# Reading a minibinder for ribonuclease VapC, edit by edit

The starting design is a 67-residue minibinder with three helices, and its position on the target, the bacterial ribonuclease VapC, cannot be predicted with confidence. All structures and binding outcomes here are computed, not measured.

Target sequence: MTSPRICVDASLTLKLVLAEPDSPVARCLWSEWEEQDIDVVSPSLWAYEVTSVIRNKVHRGKITSDEGEKAFAIIHKLGVRLIAPPDLHERAWEMAKKLNRPAAYDAHYLALAQTLDCEFWTADERLYNAIRDQLSWVRWLGFCDASVGSTPC

Starting design: SAEEEERRLARELMARLRRIKAERRAREGESSLEQQERLFFELLDVLDESGLSDRKGVGIAIAVVAE

Backbone model:
């Protein structure tokens, strides 16, 4: 049996290692994915984004240096598998063109998910709202509610 | 076997982290979110002390916090 696959972005994985209002929901969802043996993937740029965000939060005093060290160490141990197809930037260009959006980091996540024929999960409400009418396989963390239990989000 | 030993160690770690969760007390003025975050980082500290802060250990800590 092949493992099901999900593509995640930096916004969602950062919820797992930081103290934010939706972090409990993200951890509940992640625990369900671990139980289901889901293959969680991202493009290589994920590593650059999480490094930048965590470092910036420490620099701006949003979290302590100790919290940042722990978050940085743990986020690289979540088991996100980084995939770097040689044509990803080309596919991201075409995706951005199709969606009439800038060729930003989000287009690379979307292109990877499309290439692998899997869902893309984000905690970024603005991104979700911008593309949900065009891409039925995009999911937003905000529809999950930890108080409802393990009901699929 | 190595697989059987790995599963046994995982169950022991899970049970240990659950005991830590069960023994916790809320601090005065602490919200539910603050309690969960304090628990999470406490479990991570336990993993570091035990040399078990690899992928498997982190996944177990997330699961215990989420329970």

Each step edits the binder and compares the result with the reference, meaning the best design so far.

## Step 1: Gln36

The edit under evaluation is tryptophan in place of Gln36, and the result is predicted to bind more loosely than the reference. A polar side chain on helix 2 becomes a bulky aromatic one, but neither version has a reliable pose to explain the loss. Gln36 stays.

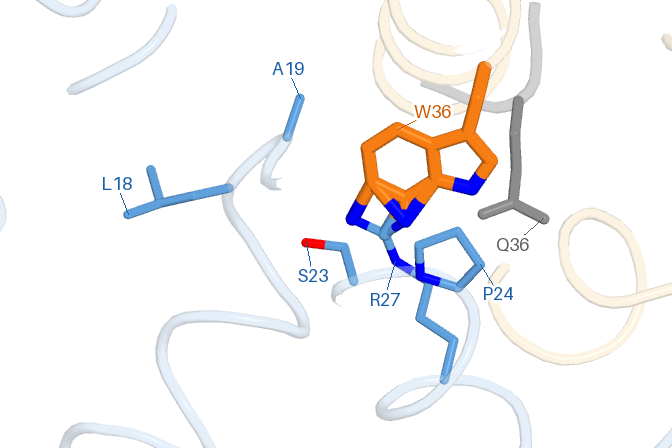
Tryptophan (orange) in place of Gln36 (gray), with target residues including Ala19, Pro24 and Arg27 in blue. The close-ups each come from a single predicted structure, whose polar contacts are dashed; the description keeps to bonds found in a majority of the models.

## Step 2: Phe40

Given glutamate in place of Phe40, the variant is expected to fall short of the reference in binding. Its placement remains uncertain, though trading a ring for a charge may remove useful nonpolar surface from helix 2. The edit is dropped.

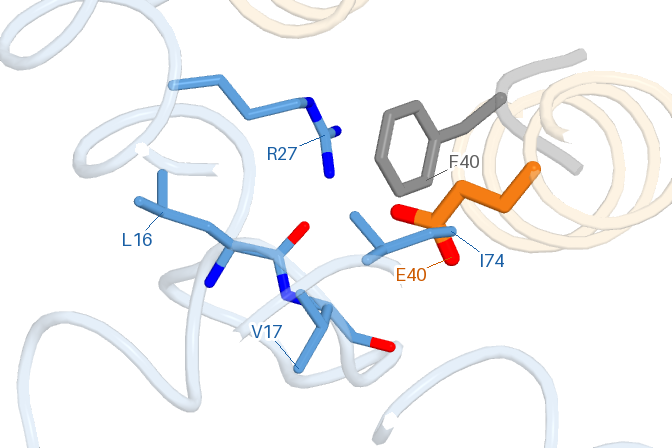
Glutamate in place of Phe40, with the target's Leu16, Val17, Arg27 and Ile74.

## Step 3: Ala66

Carrying phenylalanine in place of Ala66, the modelled complex appears less stable than the reference. Extra bulk near the end of helix 3 leaves the pose unresolved, and alanine stays.

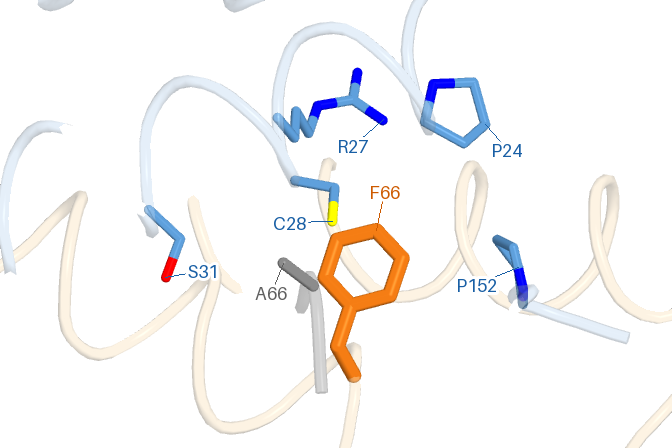
Phenylalanine in place of Ala66, with target residues including Arg27, Cys28 and Ser31.

## Step 4: Ser53

For glutamate in place of Ser53, predicted binding shows no real movement. Adding a charge to the loop between helices 2 and 3 does not settle the binder onto the target, so the reference stands.

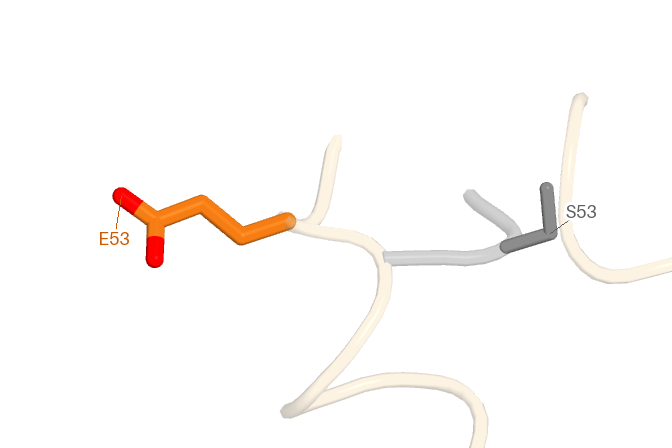
Glutamate in place of Ser53, with the old binder overlaid on the new pose and no target residue near enough to draw.

## Step 5: Asp45

Next comes tryptophan in place of Asp45, which gives a looser predicted binder than the reference. Helix 2 loses a negative charge, but there are no dependable contacts to interpret. Aspartate stays.

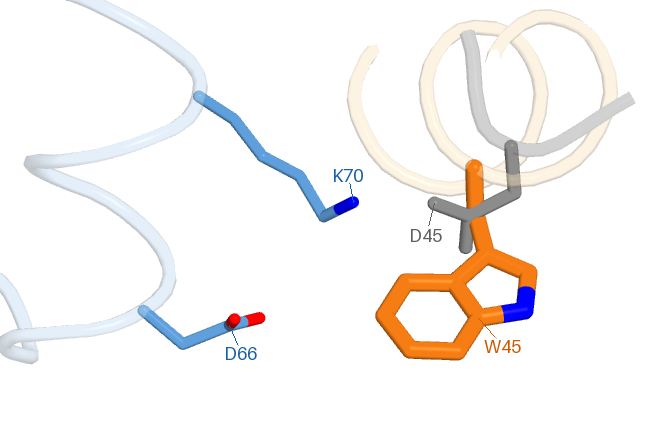
Tryptophan in place of Asp45, with the target's Asp66 and Lys70.

## Step 6: Asp54

With tryptophan in place of Asp54, the variant is expected to trail the reference in binding. A large ring at this helix 3 position again yields no clear pose, and the starting design remains the reference.

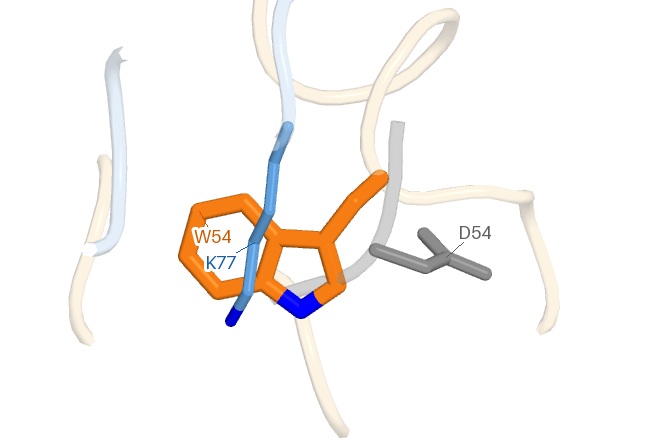
Tryptophan in place of Asp54, with the target's Lys77.

## Step 7: Glu37

Carrying valine in place of Glu37, the modelled complex appears far more stable than the reference. The binder now takes a definite position, with Val37 on helix 2 resting against the target's Leu18 and Ala19. Burying a glutamate on such a nonpolar patch would strip water from its charge and offer little in return, which probably explains why valine suits it better. This variant becomes the reference.

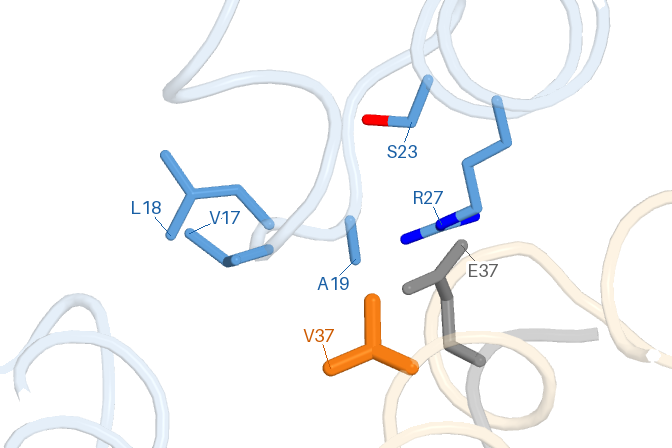
Valine in place of Glu37, with target residues including Val17, Leu18 and Ala19.

## Step 8: Phe40

With leucine in place of Phe40, predicted binding moves upward. The phenylalanine on helix 2 touches the target's Val17 and Ile74, while leucine here keeps only Ile74.

Elsewhere, binder Gln36 gains a hydrogen bond to target Arg27, binder Leu44 meets target Lys70, and the backbone of binder Ser53 bonds to target Lys77. The binder's Glu34, Asp54 and Arg55 lose contacts with the target's Ala19, Lys77 and Ile38 backbone, respectively. A smaller side chain that is still nonpolar may let the helices seat more comfortably. Leu40 is carried forward.

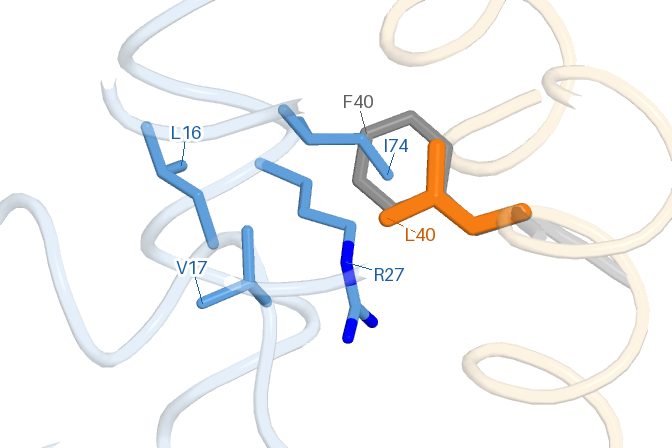
Leucine in place of Phe40, with the target's Leu16, Val17, Arg27 and Ile74.

## Step 9: Phe41

Here the edit is leucine in place of Phe41, and the result is predicted to bind far more loosely than the reference. The ring reaches from helix 2 across the target's Glu67, Lys70, Ala71 and Ile74, whereas leucine touches only Lys70. The binder's Leu33, Leu40 and Leu44 also lose packing, suggesting that the broad ring steadies the whole helix. Phe41 stays.

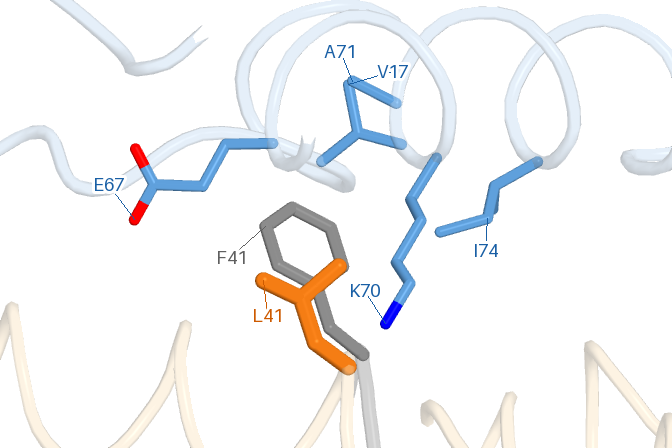
Leucine in place of Phe41, with target residues including Glu67, Lys70, Ala71 and Ile74.

## Step 10: Leu44 and Arg55

Given alanine in place of Leu44 and lysine in place of Arg55, the variant is expected to surpass the reference in binding. On helix 2, alanine keeps contact with the target's Ile74 but gives up Lys70. On helix 3, lysine does what arginine did, forming a salt bridge with the target's Glu34 and lying against its Leu78 and Gly79.

Binder Asp54 regains target Lys77, while binder Ser53 loses its hydrogen bonds to that lysine and binder Leu33 leaves target Pro21. These shifts do not clearly explain the gain, and neither edit can take sole credit. Both enter the reference.

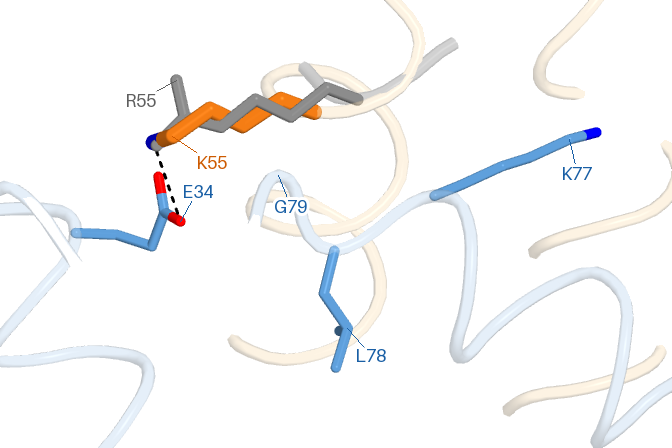
Lysine in place of Arg55, with the target's Glu34, Lys77, Leu78 and Gly79.

## Step 11: Leu9 and Gln36

Carrying alanine in place of Leu9 and glutamate in place of Gln36, the modelled complex appears about as stable as the reference. Position 9, on helix 1, has no lasting contact with the target in either form. At position 36, a hydrogen bond to target Arg27 becomes a salt bridge, whose attraction may be offset by the cost of shedding water. Neither edit is kept.

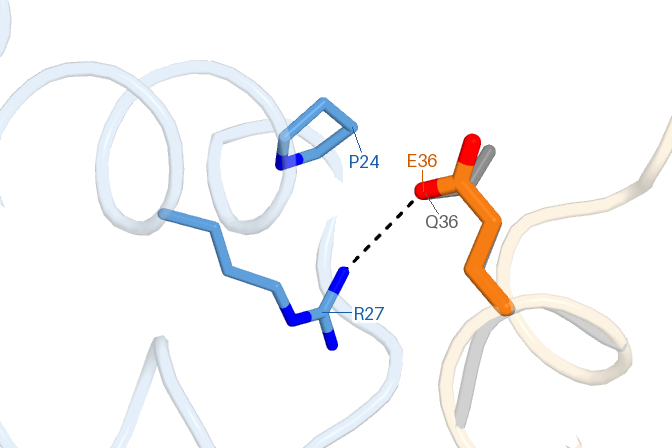
Glutamate in place of Gln36, with the target's Pro24 and Arg27.

## Step 12: Asp45

For glutamate in place of Asp45, predicted binding holds level. Both acids form a salt bridge from helix 2 to the target's Lys70, whose flexible side chain can probably accommodate either length. The reference keeps aspartate.

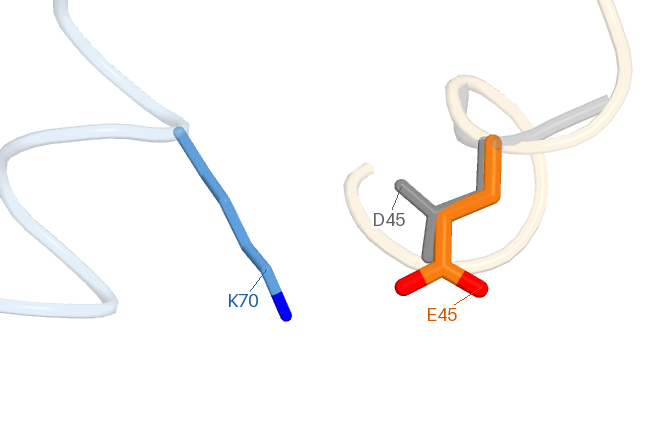
Glutamate in place of Asp45, with the target's Lys70.

## Step 13: Ala63

This step evaluates lysine in place of Ala63, and the result is predicted to bind about as tightly as the reference. The alanine on helix 3 only grazes the target's Ser31, while lysine reaches its Glu35 to form a salt bridge. Water may compete too well for that pairing to add much. Alanine stays.

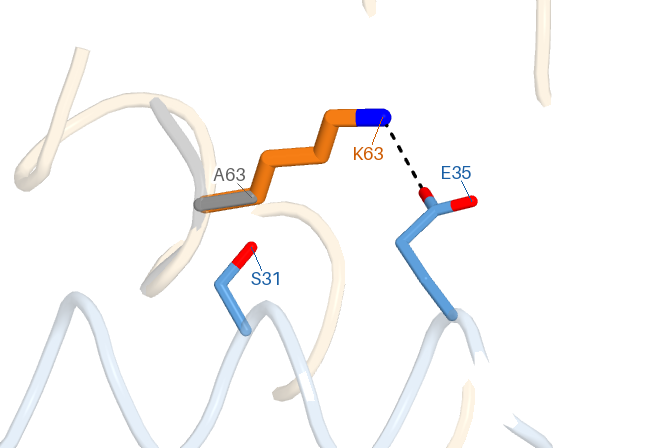
Lysine in place of Ala63, with the target's Ser31 and Glu35.

## Step 14: Leu33

Given valine in place of Leu33, the variant is expected to roughly equal the reference in binding. Leucine on helix 2 covers the target's Ala19, Glu20 and Pro24. Valine lets go of Glu20 alone, so that contact seems dispensable. The reference is unchanged.

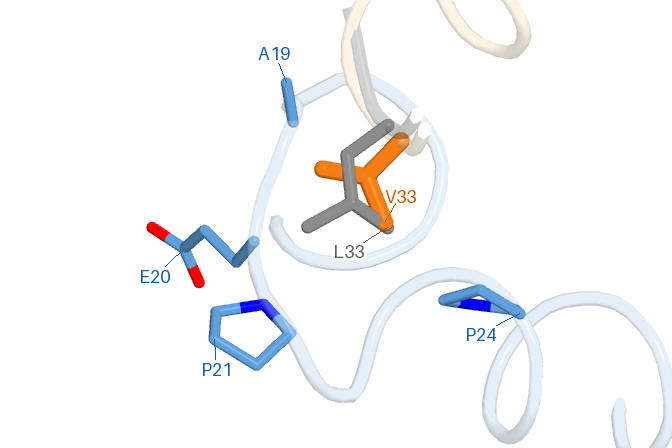
Valine in place of Leu33, with the target's Ala19, Glu20, Pro21 and Pro24.

## Step 15: Val37

With leucine in place of Val37, the modelled complex looks about as stable as the reference. Leucine retains the target's Leu18 and Ala19 and adds Val17. Meanwhile, binder Leu40 loses the contact it makes with target Val17 in the current reference, and binder Gln36 loses its hydrogen bond to target Arg27. The gain and losses may cancel, and valine stays.

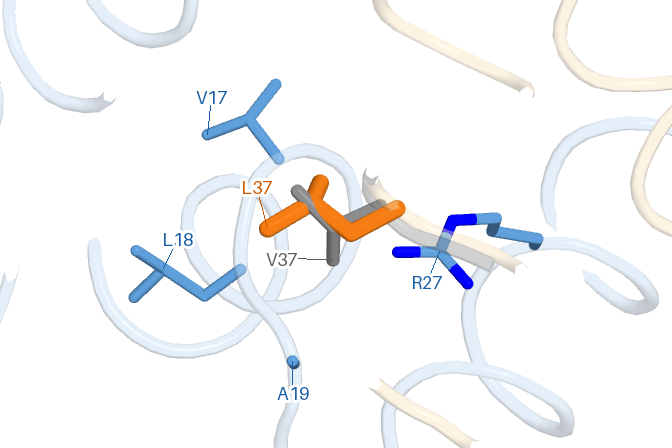
Leucine in place of Val37, with the target's Val17, Leu18, Ala19 and Arg27.

## Step 16: Phe41 and Ala44

For arginine in place of both Phe41 and Ala44, the direction of predicted binding is steeply downward. In the reference, both helix 2 residues touch the target's Ile74, and the ring also spans its Glu67, Lys70 and Ala71. The variant has no reliable pose. Long positive side chains probably sit badly beside the target's Ile74 and Lys70, although their separate effects are unknown. Both edits are dropped.

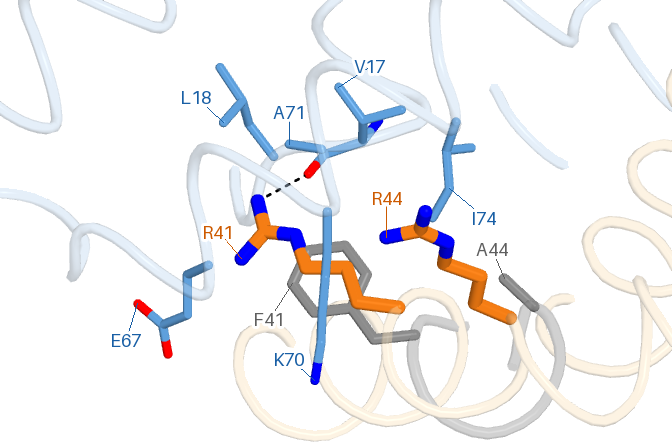
Arginine in place of Phe41 and Ala44, with target residues including Glu67, Lys70, Ala71 and Ile74.

## Step 17: Asp54

Under evaluation is arginine in place of Asp54, giving a binder predicted to be about as tight as the reference. Either side chain leans from helix 3 onto the target's Lys77, though binder Lys55 loses touch with target Leu78 in the variant. Charge seems to matter little here, even if tryptophan fared worse in the starting design. Asp54 stays.

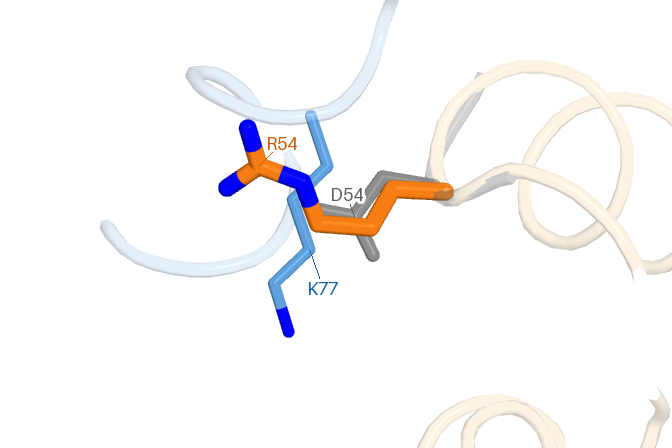
Arginine in place of Asp54, with the target's Lys77.

## Step 18: Gln36 and Ile62

Given tryptophan in place of both Gln36 and Ile62, the variant is expected to fall far short of the reference in binding. Before the edits, Gln36 hydrogen-bonds to the target's Arg27, and Ile62 on helix 3 fits against its Arg27 and Trp30. Afterward, the binder cannot be placed with confidence, perhaps because the rings crowd the interface. The edit at position 36 was also unfavorable in step 1, but the one at 62 is never tested alone. Neither is kept.

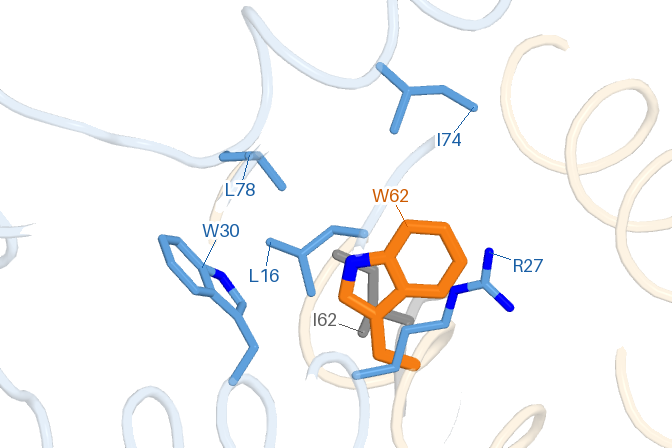
Tryptophan in place of Ile62, with target residues including Arg27, Trp30 and Ile74.

## The best design

The overall best is the variant from step 10, carrying Val37, Leu40, Ala44 and Lys55. It has a confidently modelled interface and is predicted to bind far better than the starting design.

Final design: SAEEEERRLARELMARLRRIKAERRAREGESSLEQQVRLLFELADVLDESGLSDKKGVGIAIAVVAE

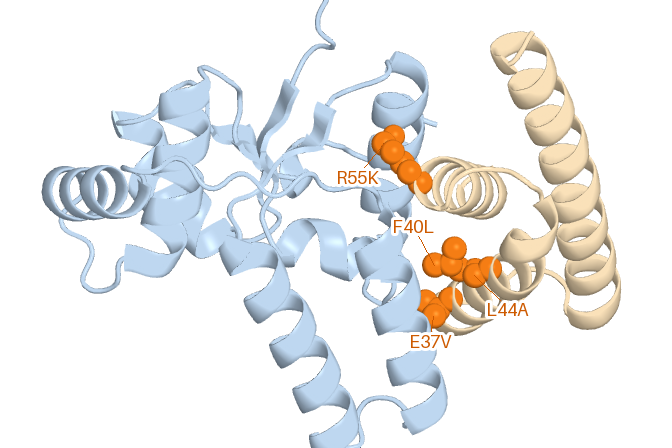
The final complex, with the target in pale blue, the binder in pale orange and side chains that differ from the start as orange spheres.

## What this target wants from a binder

The predictions favor a nonpolar face on binder helix 2, laid across the target's Val17, Leu18, Ala19 and Ile74. Position 37 wants an aliphatic side chain, with valine and leucine doing about equally well. Shape matters nearby: leucine is preferred to phenylalanine at 40, while phenylalanine is strongly preferred to leucine at 41. Position 33 accepts leucine or valine, and alanine at 44 is favored together with lysine at 55.

On helix 3, Val58 meets target Lys77, while Ile62, Val65 and Ala66 gather around target Arg27, though their preferences are little explored. Salt bridges join binder Asp45 to target Lys70 and binder Lys55 to target Glu34. Additional ones from positions 36 and 63 bring no predicted gain.

The predictions argue against charge at binder positions 37 and 40, paired arginines at 41 and 44, and paired tryptophans at 36 and 62. Large aromatics at 36, 45, 54 or 66 also fare worse in the starting design. What they favor is a closely fitted hydrophobic center, with charged groups kept to its edges.